A minibinder against a DUF4280 domain-containing protein

The starting design was a 73-residue minibinder that set its strands and loops against a surface made mostly of loops on the target, a DUF4280 domain-containing protein from Bacillales. The structures and binding effects described here, however plausible, were computed and not measured.

Target sequence: MAQVVENLETESTEQEQFSYVVHGAIISCEHGSHLNYLNLPQDHGVYIKGKAVMNVGDRNPENIPTFGVCLQLKKPCTPVCSIDWLEGMENVNVEGKQALLNRCHTQCSAGGGKIDIVHDGQEELEIPIQGF

Starting design: QLYLRDVPYDGRRVTVELHRDHLPDTSFVLESVREEPDGRVYDLRMVEDGDIVKFSDALAATHRVISIDPNAR

Folding the sequences together gives this model.
């Protein structure tokens, strides 16, 4: 550990970090007024530390609840996602679709807002998200 | 923790900023708080474009406010 690596190649790989998303993850819409939880009412049978792992197909109304009001449409948010989450885990499938990662995103076709994953759900937050 | 429902309103407009975590803050002018048959309604005017967004009492209870400026226009 005393050896000083003087160039950028000491950690020679791309510094990309991602994690698997489980039931209870936190999601946002860029046009939403608040965050919400990503739901998984019926799990896929894959678990990380007892928490159900999600896949890129989990973008239906039972998975993605309201983000409060849609600041683009100026009315209550009712998310409508017609595409699967993008950028799922390569070569890891959960019930026939790629495993969902915190880097994944989808889009609401109603207000056009990008929907992102803020927290993967694997660990408790020190301060719970209020307003759910 | 301050929620939109808890913002003092005396009939004068105030500017509030809603907490959106990792998204850009969104500023509103609290134009009115009205009593309707289904409960209180908060009329918030978005500073960015001037459009009114209505927040129900339930929504006002779930939205955090991170700043209040009584010098609203």
């Amino acid at each position: 550990m005393a050896q000083v690596v003087e160039n950028l190649e000491t950690e020679s790989t791309e510094q990309e970090q991602f994690s698997y998303v489980v039931h209870g993850a936190i999601i946002s819409c860029e046009h939403g007024s608040h965050l919400n939880y990503l739901n998984l009412p019926q799990d896929h049978g894959v678990y990380i530390k007892g928490k159900a792992v999600m896949n890129v197909g989990d973008r239906n109304p039972e998975n993605i609840p309201t983000f409060g009001v849609c600041l683009q449409l100026k009315k209550p948010c009712t998310p409508v996602c017609s595409i699967d989450w993008l950028e799922g885990m390569e070569n890891v499938n959960v019930e026939g679709k790629q495993a969902l990662l915190n880097r994944c995103h989808t889009q609401c076709s109603a207000g056009g807002g990008k929907i992102d994953i803020v927290h993967d759900g694997q660990e408790e937050l020190e301060i719970p998200i209020q307003g759910f | 923790q301050l929620y939109l429902r808890d913002v003092p309103y005396d009939g004068r407009r105030v500017t509030v900023e809603l907490h959106r975590d990792h998204l850009p803050d969104t500023s509103f002018v609290l134009e009115s708080v009205r009593e309707e048959p289904d409960g209180r309604v908060y009329d918030l005017r978005m500073v960015e474009d001037g459009d009114i967004v209505k927040f129900s009492d339930a929504l006002a209870a779930t939205h955090r406010v991170i700043s209040i400026d009584p010098n609203a226009r």

Binder R20 hydrogen-bonded to the backbone of target E30 and G32, while the next residues in its loop lay against target L35, V118 and E30. On the binder's fourth strand, V53 and F55 covered target V69, and nearby binder D49 and D51 formed salt bridges with target K74.

The first variant carried V53P, replacing a valine that rested on target V69 and K74. Predicted affinity worsened relative to the start, and no reliable bound arrangement emerged. Proline lacks a backbone amide hydrogen and may have distorted the strand at a point of contact.

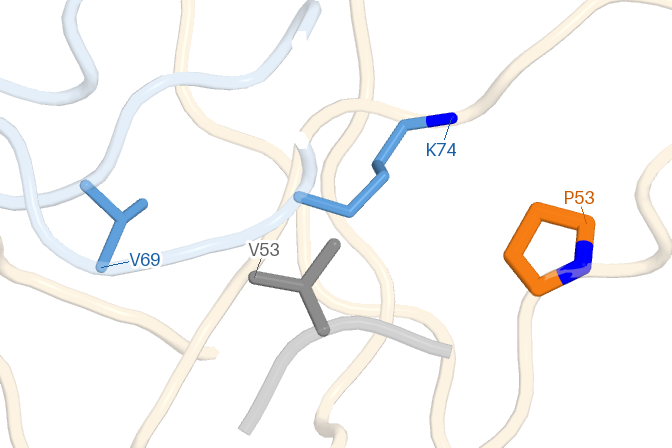
V53P on the earlier pose near target V69 and K74, with the old side chain gray, the new one orange and target residues blue. The close-ups each come from a single predicted structure, whose polar contacts are dashed; the text goes by what most predictions agree on, which may be fewer bonds.

L23G removed a loop side chain that lay against target E30. The computed result was near parity with the start, which was retained. Glycine made no lasting contact. Binder H22 gained target L35, while binder F28 and T62 lost target L71 and G131, respectively. The leucine's contribution was apparently small or replaceable.

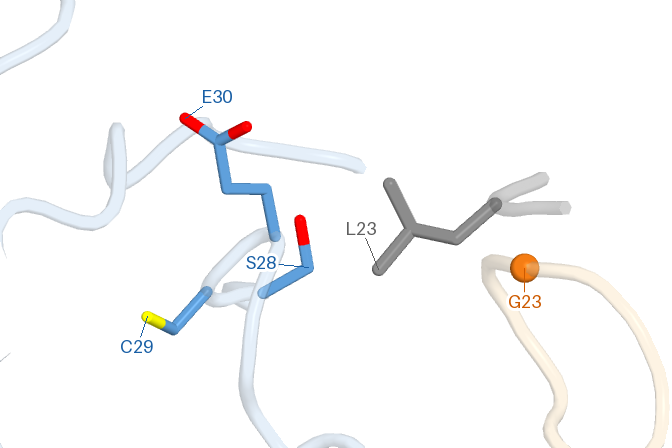
L23G beside target S28, C29 and E30.

V53D put a charge in place of the valine against target V69 and K74. In this binder, the mutation reduced predicted binding and left the docking uncertain. Although aspartate might have paired with the lysine, burying it against V69 probably cost more than such a pairing could repay.

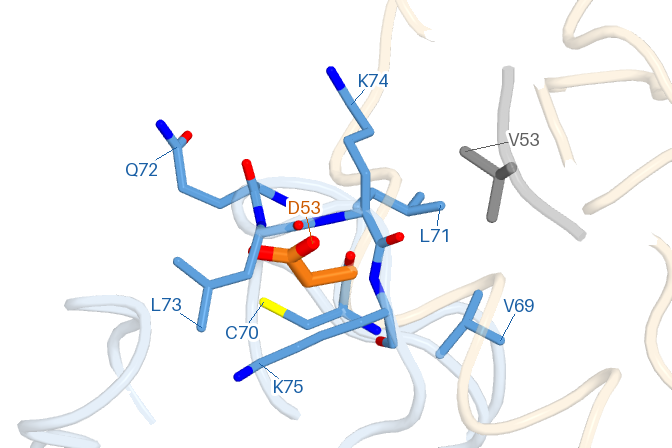
V53D overlaid on the earlier pose, with the target stretch from V69 to K75.

Next came K54P, at a fourth-strand lysine that only grazed target V69. Predicted affinity improved, and this became the best design so far. The proline merely brushed target V69 and K74, so contacts did not explain the gain. Removing a positive charge near target K74 may have helped.

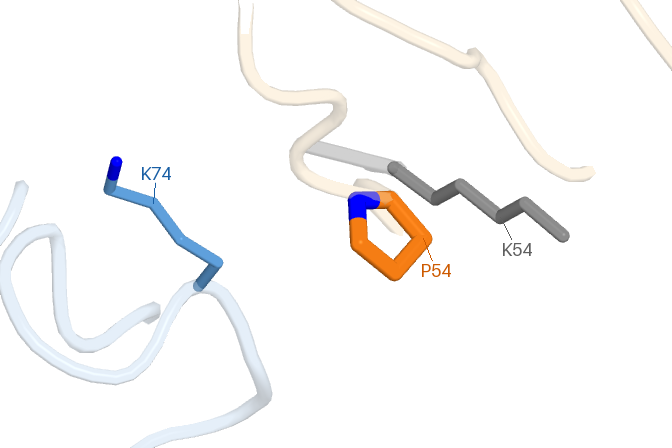
K54P near target K74.

T62N changed a loop threonine that leaned on target G131. Modelled binding was about level with the best design so far, and the mutation was not kept. The asparagine lay against target Q130. Binder L18 reached target S33, and binder L59 gained packing and a backbone hydrogen bond with target H34. However, binder M46 lost target L71 and binder H63 lost its hold on target S33, so the changes may have cancelled.

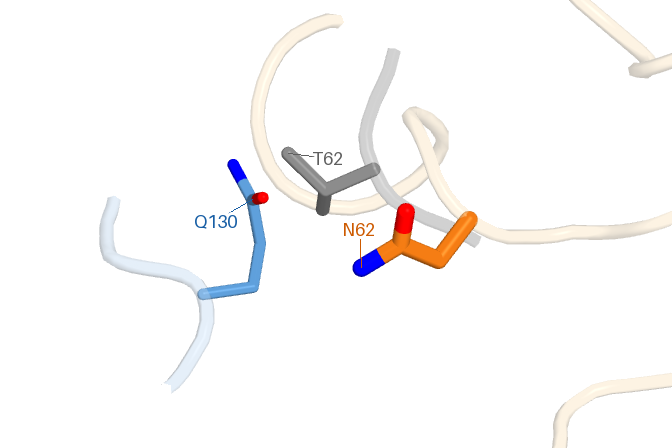
T62N near target Q130, with the old binder overlaid on the new pose.

R20H replaced the arginine that bonded to the backbone of target E30 and G32 and lay along target L71. It sharply reduced predicted binding, and the binder could not be placed with confidence. Histidine is shorter and has fewer hydrogen-bond donors, so it probably could not span the same backbone groups.

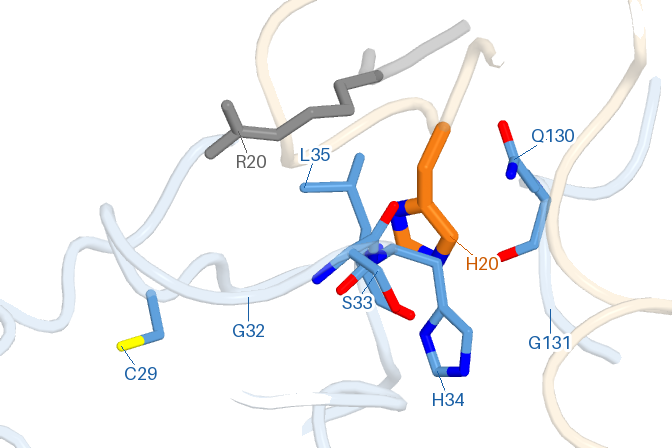
R20H on the earlier pose, with target residues including C29, G32, S33 and H34.

H22S and F55L were made together, altering a loop histidine on target V118 and a strand phenylalanine on target S33 and V69. Expected affinity worsened greatly, with no dependable model of the complex. Both mutations traded a ring for a smaller side chain and may have loosened the packing, but their effects could not be separated.

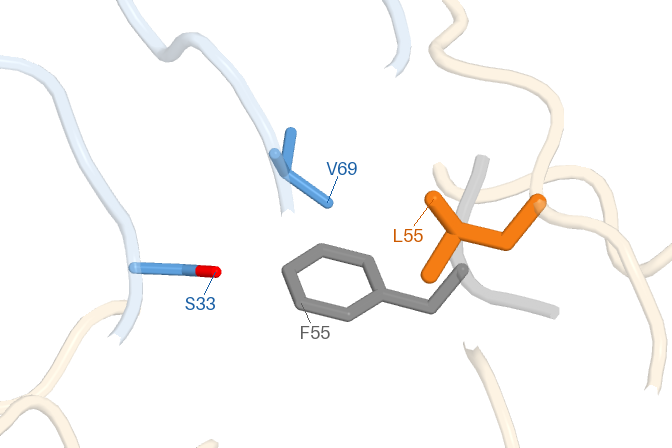
F55L beside target S33 and V69.

D49E lengthened a loop aspartate that was salt-bridged to target K74. The result was a large predicted loss relative to the best design so far, and the binding mode became uncertain. Since the charge was unchanged, the reach of the carboxylate or aspartate's fit to the loop probably mattered.

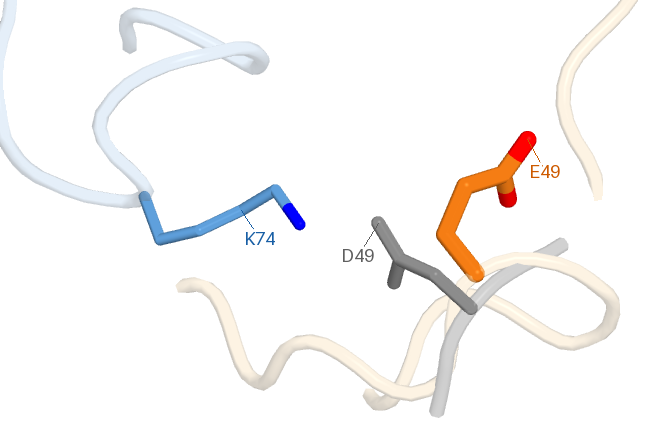
D49E overlaid on the earlier pose, beside target K74.

H22E exchanged the histidine on target V118 for an acid. In this binder, it greatly reduced computed binding and gave no trustworthy placement. A carboxylate was likely a poor partner for the nonpolar target V118 and nearby L35. The earlier variant containing serine here was also consistent with a preference for the ring.

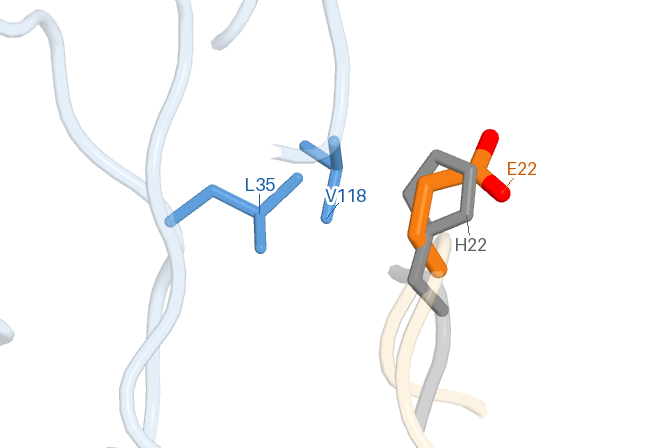
H22E near target L35 and V118.

T26V and P54D came as a pair, at a second-strand threonine that skimmed target L71 and the proline that brushed target V69 and K74. Predicted affinity improved, and both were carried forward. The new valine and aspartate still only grazed target L71 and V69, respectively. Binder L18 gained target S33, and binder L59 gained packing and a backbone hydrogen bond with target H34. Binder F28 and M46 lost target L71, and binder H63 lost its hydrogen bond to target S33.

Similar rearrangements had brought no benefit with T62N, so they did not clearly explain this result. Valine suits a strand, and aspartate may have complemented target K74 at a distance, but neither mutation could be credited alone.

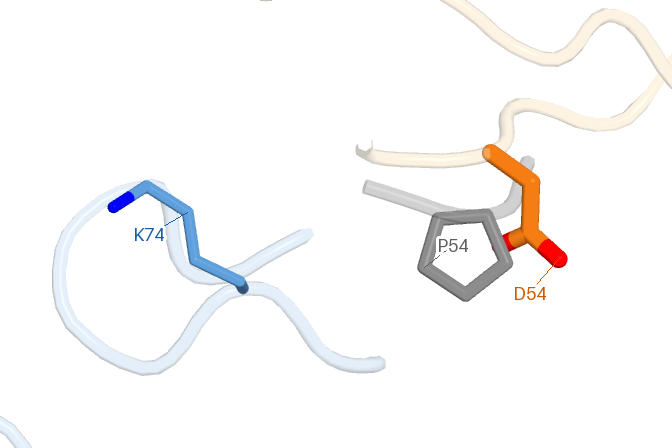
P54D near target K74.

V53Y placed a large aromatic residue where valine met target V69 and K74. Modelled binding fell far below that of the best design so far, with no convincing docked structure. The ring was probably too bulky for the space. Together with the proline and aspartate variants, this suggested a need for a compact, nonpolar, strand-forming residue.

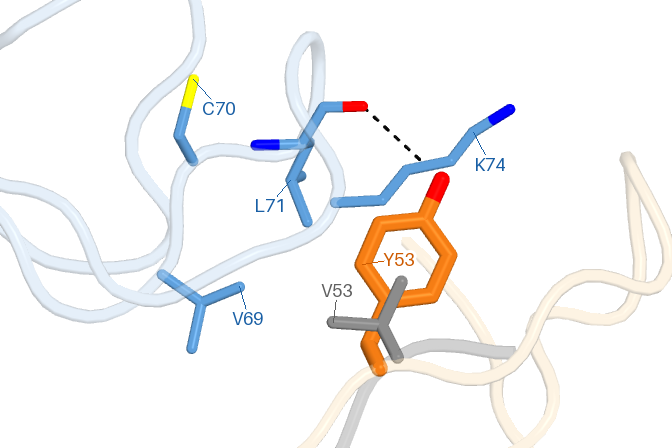
V53Y among target V69, C70, L71 and K74.

T62N was then made in the current design, where the threonine hydrogen-bonded to target H34 and lay against both it and target Q130. Here the mutation boosted predicted binding and was kept. The asparagine hardly reached Q130, and binder L59 lost target G131, so the contacts offered no explanation. The contrast with its earlier neutral result suggested that its effect depended on the rest of the binder.

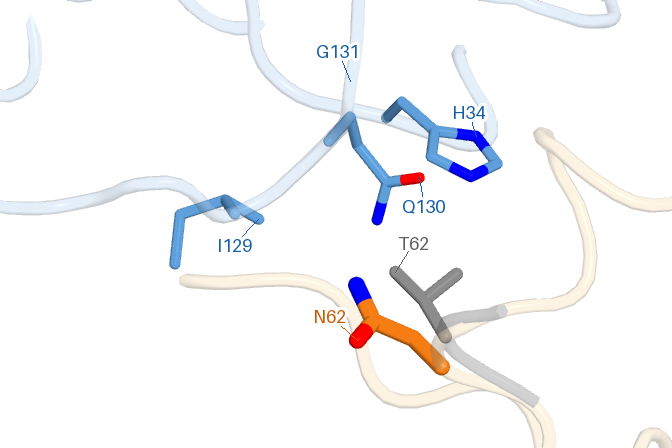
T62N with target H34, I129, Q130 and G131.

D21P followed, at a loop aspartate resting on target L35. Computed affinity improved, giving a new best design so far. Proline kept the same contact. Its nonpolar ring probably suited the leucine better than a charge did, and it may also have steadied the loop between binder R20 and H22.

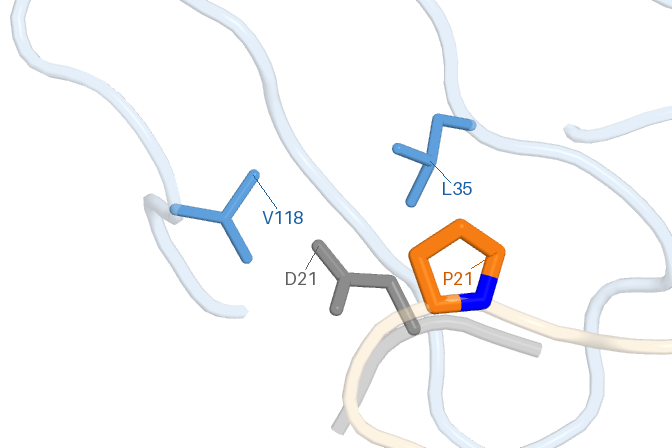
D21P near target L35 and V118.

I52D and A58T altered a fourth-strand isoleucine in slight contact with target K74 and a loop alanine at the fringe of target G131 and F132. The pair gave a large predicted loss, and the binder shifted on the target. The aspartate still only grazed K74, and the threonine had no consistent partner. Target F132 now met binder P21 instead of binder L59. Losing a strand-favoring isoleucine may have unsettled the fold, although A58T could also have been responsible.

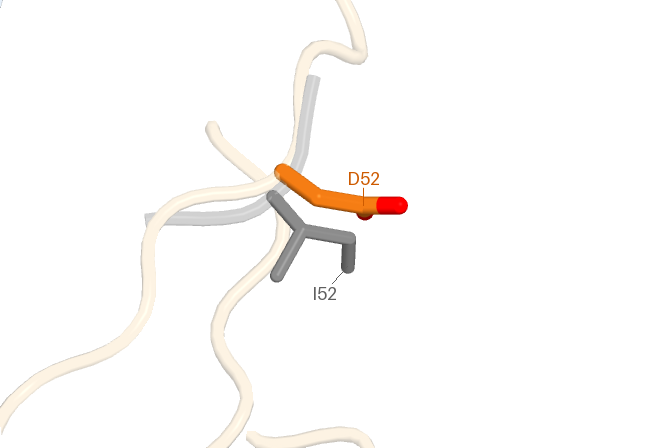
I52D, with no target residue close enough to be drawn.

L18A shortened a first-strand leucine that lay on target S33. In this binder, it strongly reduced expected binding. Alanine still touched S33, but the binder sat differently. The leucine's bulk may have supported the neighboring loop or helped set the angle of docking.

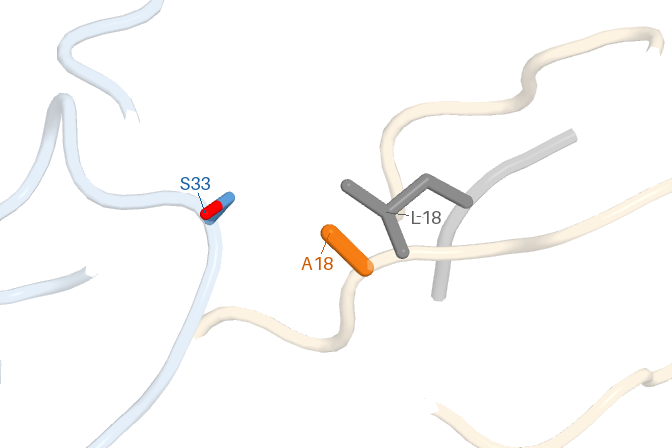
L18A beside target S33.

V53Y was made again in the updated design, whose valine still sat against target V69 and K74. Predicted affinity worsened greatly, and the complex was again poorly defined. The intervening mutations had apparently made no room for tyrosine.

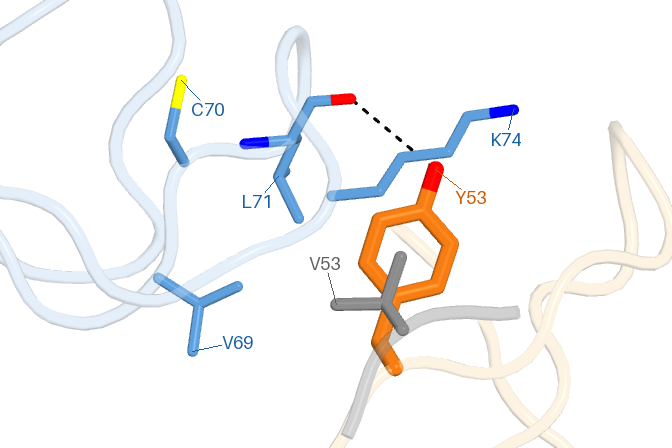
V53Y with target V69, C70, L71 and K74.

P21F and A58V enlarged the proline on target L35 and the alanine that skirted target G131 and F132. The computed result was a large loss relative to the best design so far, with no secure bound position. Lost loop rigidity or crowding at either site was plausible. Both variants that enlarged binder A58 fared badly, but neither isolated that change.

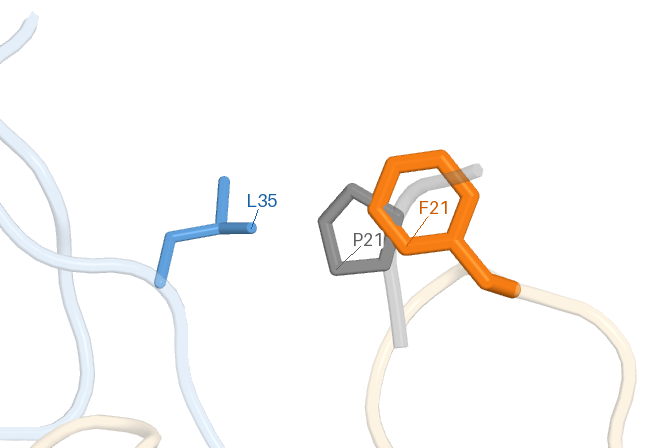
P21F overlaid on the earlier pose, near target L35.

The best design overall carried D21P, T26V, K54D (by way of proline) and T62N. It was predicted to bind far better than the start, with a confidently modelled interface.

Final design: QLYLRDVPYDGRRVTVELHRPHLPDVSFVLESVREEPDGRVYDLRMVEDGDIVDFSDALAANHRVISIDPNAR

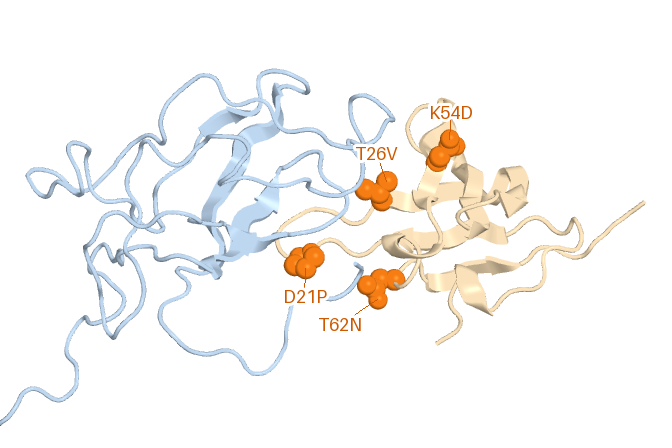
The final complex, with the target pale blue, the binder pale orange and side chains that differ from the start as orange spheres.

For this target, the predictions favored a binder with arginine at 20 to reach the backbone of target E30 and G32, followed by proline at 21 on target L35 and histidine at 22 on target V118. They favored aspartates at 49 and 51 paired with target K74, a compact valine at 53 against target V69 and K74, and a full-sized leucine at 18 on target S33. Binder F55 on target S33 and V69, binder V26 and F28 on target L71, and binder L59 on target H34, G68 and F132 filled out the interface, though none was tested alone. Binder position 23 tolerated glycine, position 54 did better without lysine, and asparagine at 62 helped only in the later background.

The predictions argued against histidine at binder position 20, glutamate at 22 or 49, alanine at 18, and proline, an acid or a bulky ring at 53.